Meeting an acidic, greasy helical face: a study of one minibinder and its target

The site poses a mixed chemical problem. Greasy side chains that want cover sit among several acids that want a positive partner, and a nearby loop exposes backbone that can take part in hydrogen bonds. A binder has to satisfy all three without burying a charge beside a like charge. The target is a response regulator transcription factor from Pedobacter, possibly one domain of it. Proteins of this family typically relay signals through phosphorylation of an aspartate.

Target sequence: MKSKIYILEDNEDILEIMSESLEIAGYEVNGYTNVADFKKAMNIATPDLFLIDVILPDGHGINLCEDLKLNRSTRHLPVILLTAHSEIQKMKIRSRADDFIAKPFQMEDLIKRISNQLS

Starting minibinder sequence, 94 residues: MESEGEREYEEIFAEMLKALKSKDPELLRRAMKRIADVLRKILEEGDEEWEPYKSDLKYFLLVVLRRYQKRTGSGDPNPELLRQVEEVIEKVDQ

The predicted pose of the binder on its target:
């Protein structure tokens, strides 16, 4: 049974490439371009891991990560934040996320970090 | 100052995006060939400048290949390119 990943990334082209790459790597992937659609999906099902871009059109990924970590049903699930390199250290201080990846990133590094969180 | 590898990586990314948005399978074929050629060069020359991009280029190639096969279906007109692409992908994993 494949591990399921929710990706929240507002750039549709990047989201498509990441989703297809992770599917090729053996994951089931659901991608969302905004917080509203992501929250609708969460009302139906939860994934095994969240991959969330920090900057989003209708919200901020840190706030969403905090909500996930405060909720009993999701607080144990890994959250990886994608952020600009210059923001990495600031995000580590401000967030309860399980890992942080600087953009631009290598796909192999992303896949490795996902595997580490799921193991 | 951007390296030659970083500049070419960005050009490949843009070409790939254009190909993915197009209905013309020839754009996908050209993107595949370009990415495969760069990966082959990396494998042959062992260029440390390109090492940070090797993994991404492999996944770009896989994505474009998957899309090309969807667009061409069972009527793939260029089996030699596909064989070369698959060979490069396998060598990158080694």
């Amino acid at each position: 049974m494949k591990s399921k990943i929710y990706i929240l990334e507002d750039n549709e082209d990047i989201l498509e490439i990441m989703s297809e790459s992770l599917e090729i790597a053996g994951y089931e992937v659901n991608g969302y371009t905004n917080v509203a659609d992501f929250k609708k999906a969460m009302n139906i099902a939860t994934p095994d891991l969240f991959l969330i871009d920090v900057i989003l059109p209708d919200g901020h990924g840190i706030n969403l990560c905090e909500d996930l970590k405060l909720n009993r049903s999701t607080r144990h699930l890994p959250v990886i934040l994608l952020t600009a390199h210059s923001e990495i250290q600031k995000m580590k201080i401000r967030s309860r996320a399980d890992d942080f990846i600087a953009k631009p990133f290598q796909m192999e590094d992303l896949i490795k970090r996902i595997s580490n969180q799921l193991s | 100052m951007e390296s030659e590898g970083e500049r070419e990586y960005e050009e490949i990314f843009a070409e790939m995006l254009k190909a993915l948005k197009s209905k013309d399978p020839e754009l996908l074929r050209r993107a595949m060939k370009r990415i495969a050629d760069v990966l082959r060069k990396i494998l042959e020359e062992g260029d440390e400048e390109w090492e940070p991009y090797k993994s991404d280029l492999k996944y770009f190639l896989l994505v474009v290949l998957r899309r090309y096969q969807k667009r061409t279906g069972s009527g793939d007109p260029n089996p030699e390119l596909l064989r070369q692409v698959e060979e490069v992908i396998e060598k990158v994993d080694q």

On the target, the greasy part of the site includes Ile14, Ile17, Ile24, Met107 and Ile111, and the acids are Asp13, Glu16, Glu20, Glu23 and Glu108. Phe105 and Gln106 lie in the loop. The binder meets this surface mainly with its helices 1 and 3. Each design below is compared with the reference, meaning the best design so far, which at first is the starting minibinder. Structures and outcomes alike are a model's computed view of the interface, not laboratory measurements.

Problem: Two edits are made together in the binder, leucine in place of Phe13 on helix 1 and glutamate in place of Val63 on helix 3. One swaps a greasy side chain for another; the other brings in a negative charge. What happens to predicted affinity?

Solution: Predicted affinity is much lower, and the reference stays. In the reference, binder Phe13 packs against target Ile17, while binder Val63 covers target Glu20 and Ile24. The edited design gives no binding pose the model trusts, so its new contacts can't be read. A likely reason is that Glu63 brings a negative charge close to target Glu20, though the two edits are not separated here.

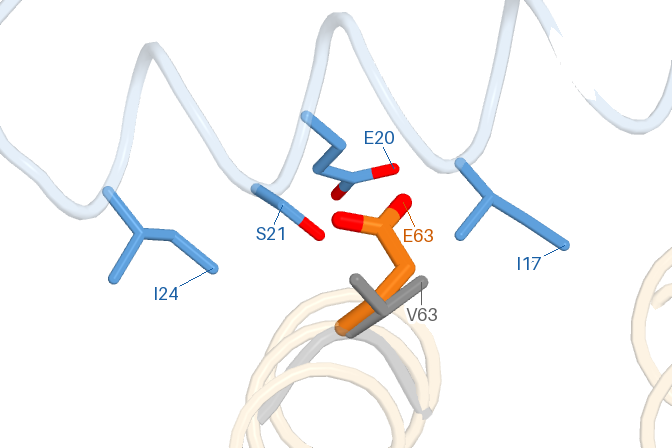
Glutamate in place of binder Val63, laid onto the earlier design's pose, with the old side chain gray, the new one orange and target residues Ile17, Glu20, Ser21 and Ile24 blue. Dashes in these pictures mark polar contacts in a single prediction; the text counts only contacts that most of the models share.

Problem: Valine in place of Arg71, on binder helix 3, removes a long, positively charged side chain. Does an acidic target miss it?

Solution: Predicted affinity is essentially unchanged, and the reference stays. Neither Arg71 nor Val71 makes a steady contact with the target. The charge is probably too far from the target's acids to matter.

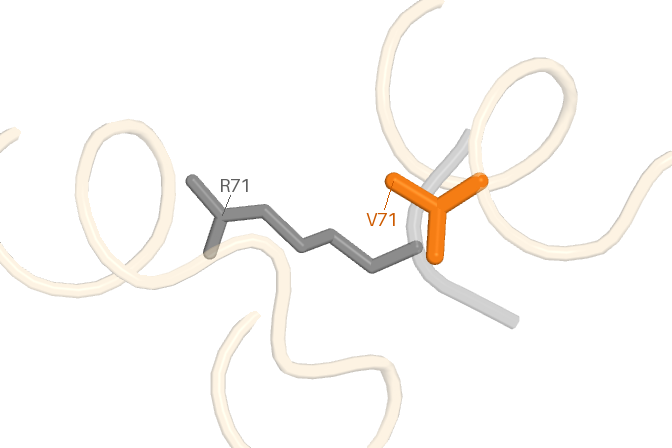
Valine in place of binder Arg71, with no target residue close enough to be drawn.

Problem: Leucine in place of Lys21, on binder helix 1, trades a positive charge for a greasy side chain. The site has both acids and greasy residues, so which matters more here?

Solution: This edit is expected to reduce affinity greatly, and the reference is kept. Lys21 forms a salt bridge with target Asp13, and leucine has no charge with which to replace it. The model no longer settles on a believable complex. Since this is a single edit, the loss can be traced to position 21, probably through the missing charge pair.

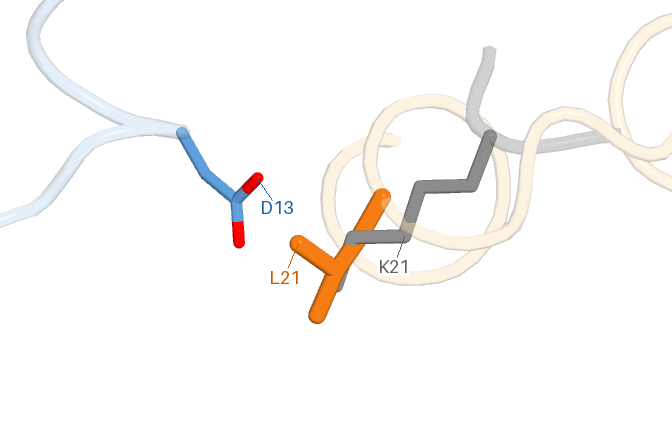
Leucine in place of binder Lys21, with target Asp13 drawn.

Problem: Histidine in place of Pro52 and glutamine in place of Ser55 both fall on binder helix 3. Both new side chains are larger and polar. Do they serve the design better?

Solution: Predicted affinity is lower, so the reference does not change. Pro52 had offered a hydrogen bond from its own backbone to target Gln106; His52 still hydrogen-bonds to Gln106 and also packs against it. Ser55 had used its side chain to hydrogen-bond to the backbone of target Glu108, whereas Gln55 only packs against that residue. Binder Asp56 gains contacts with target Met107 and Glu108, but binder Tyr59 loses its packing on Met107. The lost serine hydrogen bond may contribute, though the pair leaves the cause open.

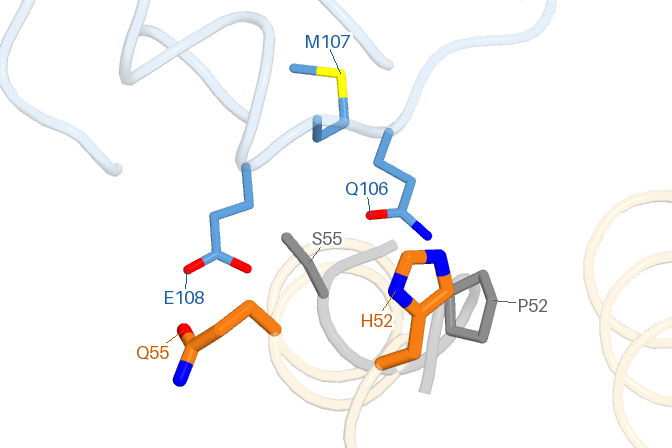
Histidine in place of binder Pro52 and glutamine in place of binder Ser55, with target Gln106, Met107 and Glu108 drawn.

Problem: Methionine in place of Phe13 on binder helix 1 comes with tyrosine in place of Arg67 on helix 3. One aromatic ring leaves and another arrives, at the cost of a positive charge. Does the balance shift?

Solution: There is no real change in predicted affinity, and the reference stays. Phe13's packing on target Ile17 disappears, with no steady contact from Met13. Arg67's salt bridges with target Glu16 and Glu20 give way to a hydrogen bond from Tyr67 to Glu16 and packing on Glu20. Binder Ser55 also shifts its hydrogen bond from the backbone of target Glu108 to its side chain. Tyrosine's polar, aromatic side chain may make up for part of the lost charge pairing.

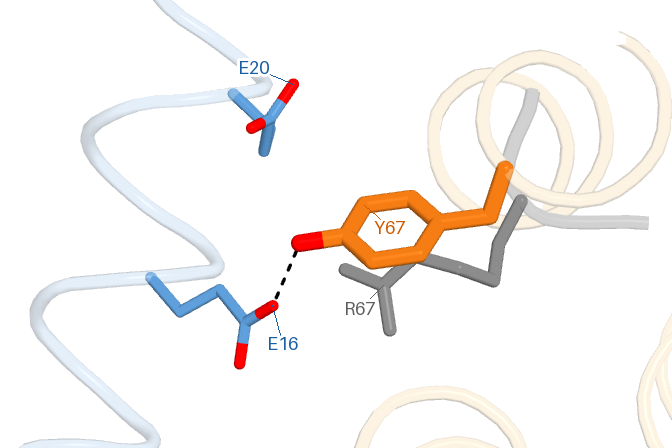
Tyrosine in place of binder Arg67, with target Glu16 and Glu20 drawn.

Problem: Isoleucine in place of Met16 on binder helix 1 is paired with tyrosine in place of Asp56 on helix 3. The first stays greasy; the second replaces a small acid with a bulky ring. How does the design fare?

Solution: The pair is expected to reduce affinity sharply, leaving the reference as it was. Met16 packs on target Ile17, and the side chain of Asp56 hydrogen-bonds to the backbone of target Met107. With both edits, the predicted complex is too uncertain to show what replaces them. Tyrosine may be too large for the place Asp56 occupies, but isoleucine's share is unknown.

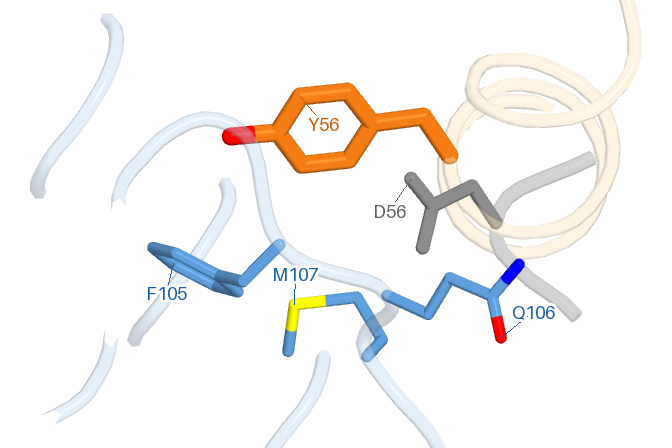
Tyrosine in place of binder Asp56, with target Phe105, Gln106 and Met107 drawn.

Problem: Glutamate in place of Lys21 on binder helix 1 reverses a charge, and glutamate in place of Asp56 on helix 3 lengthens an acid. What do the two do together?

Solution: Predicted affinity is far lower, and the reference remains in place. Lys21's salt bridge with target Asp13 cannot survive the reversal, and like charges there would be expected to repel. Asp56 had hydrogen-bonded to the backbone of target Met107. No reliable pose emerges to show what Glu56 does. The leucine edit at position 21 already showed that losing this lysine is enough for a large predicted loss, so the effect of Glu56 stays hidden.

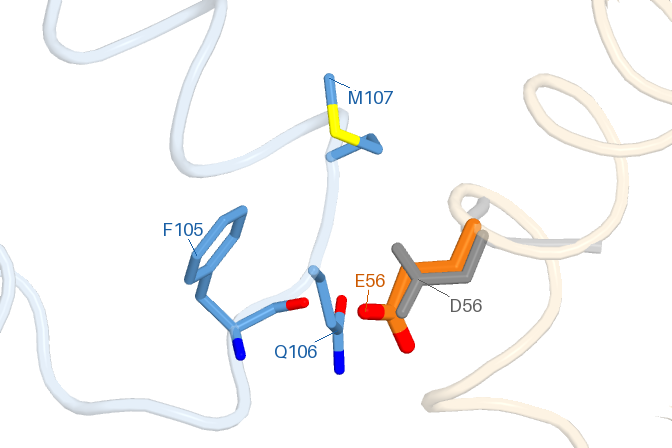
Glutamate in place of binder Asp56, laid onto the earlier design's pose, with target Phe105, Gln106 and Met107 drawn.

Problem: Tyrosine in place of Leu17 on binder helix 1 and histidine in place of Ser55 on helix 3 both add a ring. Is there room for them?

Solution: A large drop in affinity is predicted, and the reference is unchanged. Leu17 packs on target Asp13 and Ile17, and Ser55 hydrogen-bonds through its side chain to the backbone of target Glu108. The model finds no arrangement of the edited pair that it can support. Extra bulk is a plausible cause, but this design cannot say at which position.

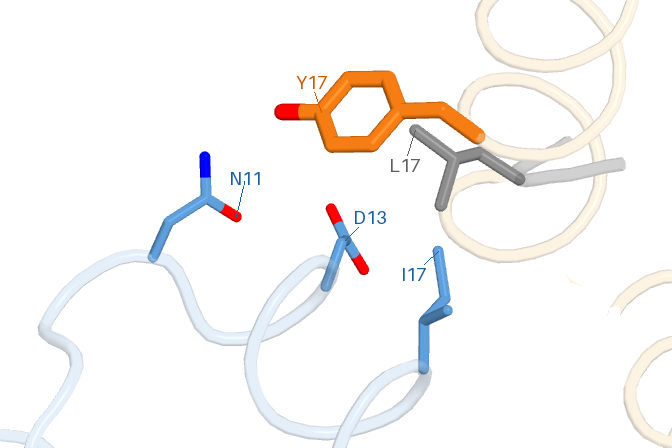
Tyrosine in place of binder Leu17, with target Asn11, Asp13 and Ile17 drawn.

Problem: Isoleucine in place of Leu17, again on binder helix 1, keeps the side chain greasy and the same size, but moves its branch closer to the backbone. Can so small an edit matter?

Solution: Predicted affinity is higher, and the design with Ile17 becomes the new reference. Yet both side chains pack on the same target residues, Asp13 and Ile17. The listed contacts therefore do not explain the gain; a better fit of the differently branched side chain is only a possibility.

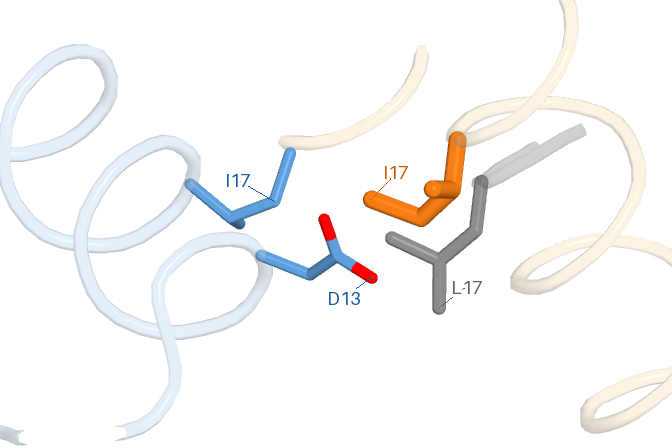
Isoleucine in place of binder Leu17, with target Asp13 and Ile17 drawn.

Problem: Lysine in place of Pro52 and asparagine in place of Asp56, both on binder helix 3, are added to the Ile17 reference. One edit adds a positive charge and the other removes a negative one. Does the loop side of the site respond?

Solution: The two edits are expected to enhance affinity, and both are carried forward, so the reference now holds Ile17, Lys52 and Asn56. The backbone hydrogen bond from Pro52 to target Gln106 is gone, and Lys52 makes only slight contact with that residue. Asp56's side chain had hydrogen-bonded to the backbone of target Met107; Asn56 reaches the backbone of both Phe105 and Met107. The neutral amide may suit this exposed backbone better than an acid, though the gain belongs to the pair.

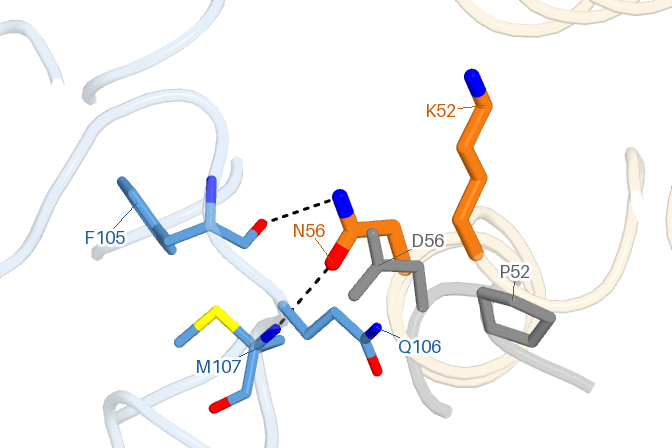
Lysine in place of binder Pro52 and asparagine in place of binder Asp56, with target Phe105, Gln106 and Met107 drawn.

Problem: Leucine in place of Met16 on binder helix 1 joins histidine in place of Tyr53 on helix 3. Does either detail register?

Solution: Predicted affinity holds level, so the reference is retained. Leu16 packs on target Ile17 just as Met16 did, and position 53 has no steady target contact before or after. One greasy side chain appears able to stand in for the other at position 16.

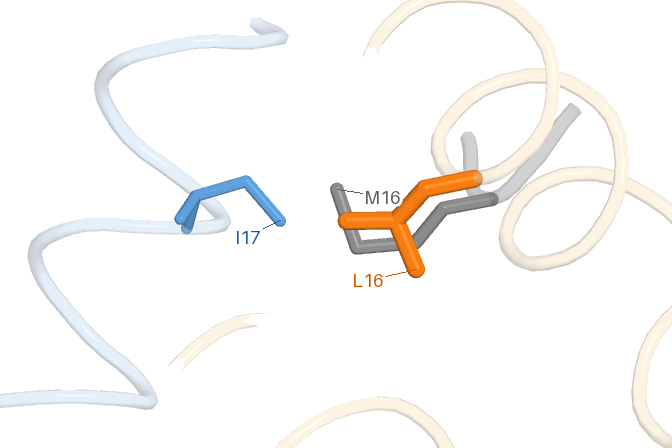
Leucine in place of binder Met16, with target Ile17 drawn.

Problem: Histidine in place of Tyr53 on binder helix 3 is now made alone. What does it do without a partner?

Solution: Predicted affinity is about the same, and the reference stays. Neither tyrosine nor histidine touches the target steadily, which probably explains the indifference. It also suggests that the Leu16 edit was not hiding an effect from position 53.

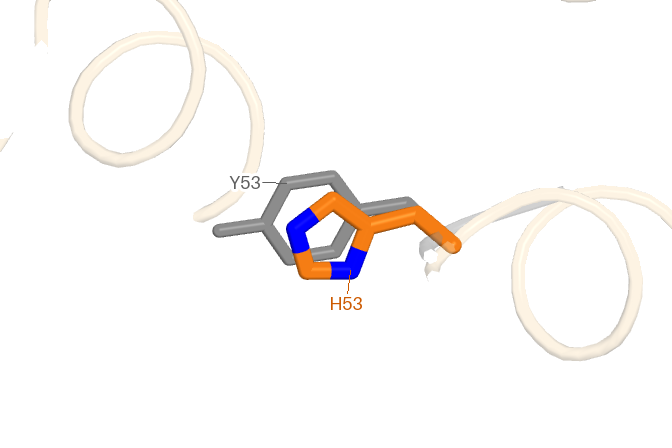
Histidine in place of binder Tyr53, with no target residue close enough to be drawn.

Problem: Tyrosine in place of Ile17 on binder helix 1 offers a larger side chain that is both aromatic and polar. Could it serve the acids and the greasy residues at once?

Solution: This design is predicted to bind far more weakly, and the reference keeps Ile17. Tyr17 packs on target Asp13 and gains a hydrogen bond to it, but loses the packing on target Ile17. Nearby, binder Lys21 trades its salt bridge with Asp13 for one with target Glu16, and binder Ser55 gains packing on target Gln106. The new polar contacts evidently do not make up for the loss, perhaps because the larger side chain disturbs its surroundings.

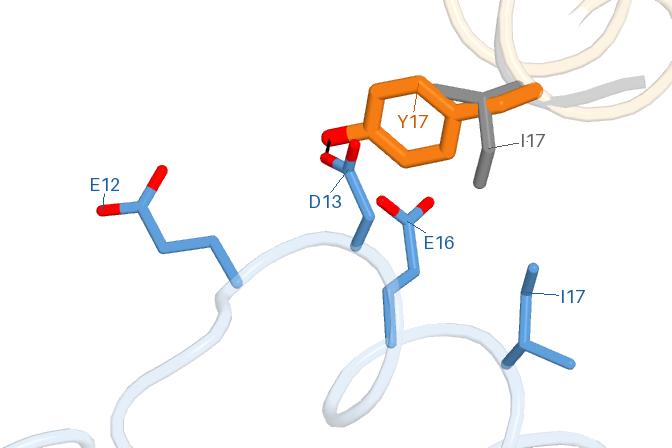
Tyrosine in place of binder Ile17, with target Glu12, Asp13, Glu16 and Ile17 drawn.

Problem: Methionine in place of Phe13 on binder helix 1 returns, this time with lysine in place of Arg30 on helix 2. Does the improved reference need its ring?

Solution: The model sees no meaningful difference in affinity, and the reference is kept. Phe13 now packs on target Asp13, Ile14 and Ile17, while Met13 only grazes Ile14. Position 30 has no steady contact with either side chain. Why so much lost packing costs so little is not explained by the contacts.

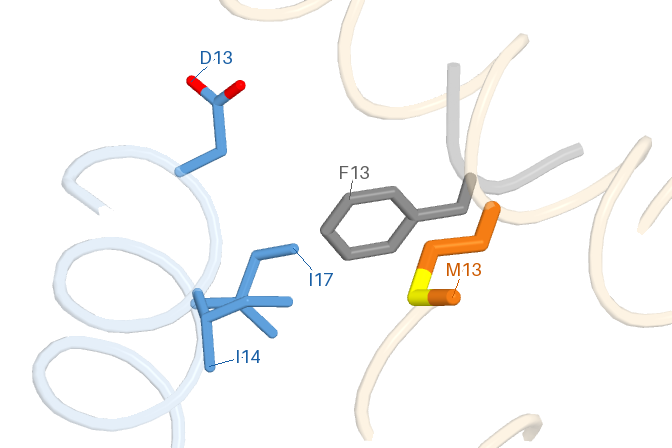
Methionine in place of binder Phe13, with target Asp13, Ile14 and Ile17 drawn.

Problem: Leucine in place of Tyr59, on binder helix 3, keeps a greasy side chain but gives up the ring and its hydroxyl. Is greasiness enough?

Solution: Affinity is expected to fall steeply, and the reference stands. Tyr59 packs on target Ser21, Met107 and Ile111, spanning both helical parts of the site. With leucine, the model loses confidence in the whole complex. The smaller side chain probably cannot cover the same surface.

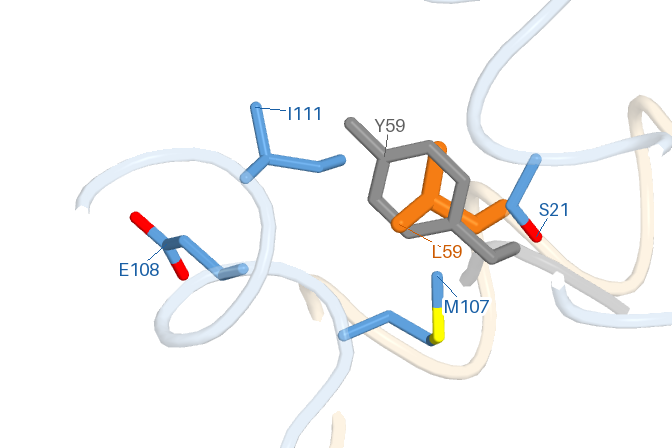
Leucine in place of binder Tyr59, with target Ser21, Met107, Glu108 and Ile111 drawn.

Problem: Arginine in place of Lys58 and methionine in place of Phe60 are both on binder helix 3. Charge is kept at one position and greasiness at the other. Is that sufficient?

Solution: Predicted affinity is lower, and the reference does not change. Lys58 forms a salt bridge with target Glu108, and Phe60 packs on target Ile17; neither replacement keeps a steady contact. Similar chemistry may not suffice when the side chain's shape changes, but the two losses cannot be weighed separately.

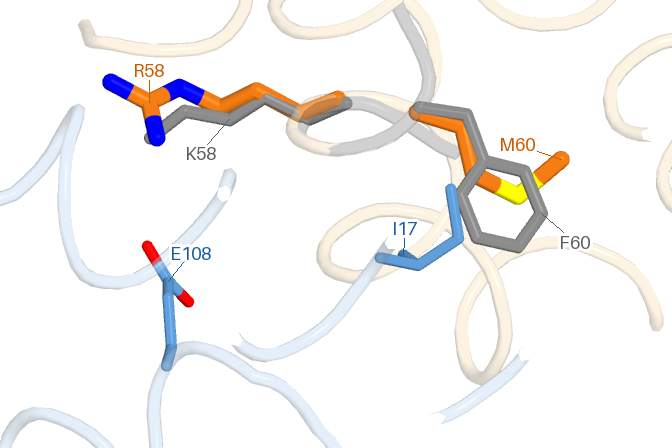
Arginine in place of binder Lys58 and methionine in place of binder Phe60, with target Ile17 and Glu108 drawn.

The best design overall is the reference carrying isoleucine in place of Leu17, lysine in place of Pro52 and asparagine in place of Asp56. Its predicted affinity is much higher than that of the starting minibinder, and its modelled interface is confident.

Final minibinder sequence: MESEGEREYEEIFAEMIKALKSKDPELLRRAMKRIADVLRKILEEGDEEWEKYKSNLKYFLLVVLRRYQKRTGSGDPNPELLRQVEEVIEKVDQ

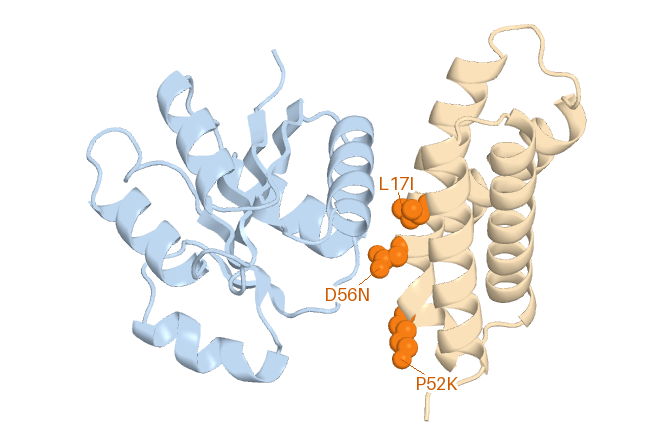
The whole final complex, with the target pale blue, the binder pale orange and the side chains that differ from the start shown as orange spheres.

What does this target want from a binder? On helix 1, the predictions favor a compact, branched greasy side chain at position 17: isoleucine is preferred to leucine, and tyrosine is strongly disfavored. Position 21 calls for lysine to pair with target Asp13. Position 16 accepts methionine or leucine, while isoleucine there was seen only beside Tyr56 and remains unjudged. Position 13 seems to tolerate phenylalanine or methionine, although methionine always came with another edit.

On helix 3, Tyr59 looks essential as a broad aromatic cover. Asn56 together with Lys52 is favored beside the loop, with the credit shared. Ser55 is best kept small and polar, since larger replacements appeared only in losing pairs. Lys58 and Phe60 are worth keeping together, and Val63 should probably stay greasy, as glutamate there was tried only with Leu13. Arg67 pairs with target acids, yet tyrosine did as well alongside Met13. Leu62, which packs on target Ile24, and Arg66, which pairs with target Glu20 and Glu23, were never varied.

The predictions advise against placing negative charge near the target's acids or forcing bulk into position 17. Binder Asp93, close to target Glu108, is an untested spot where like charges meet. Positions 53 and 71 make no steady contact and tolerate the edits tried, so they offer little leverage on affinity.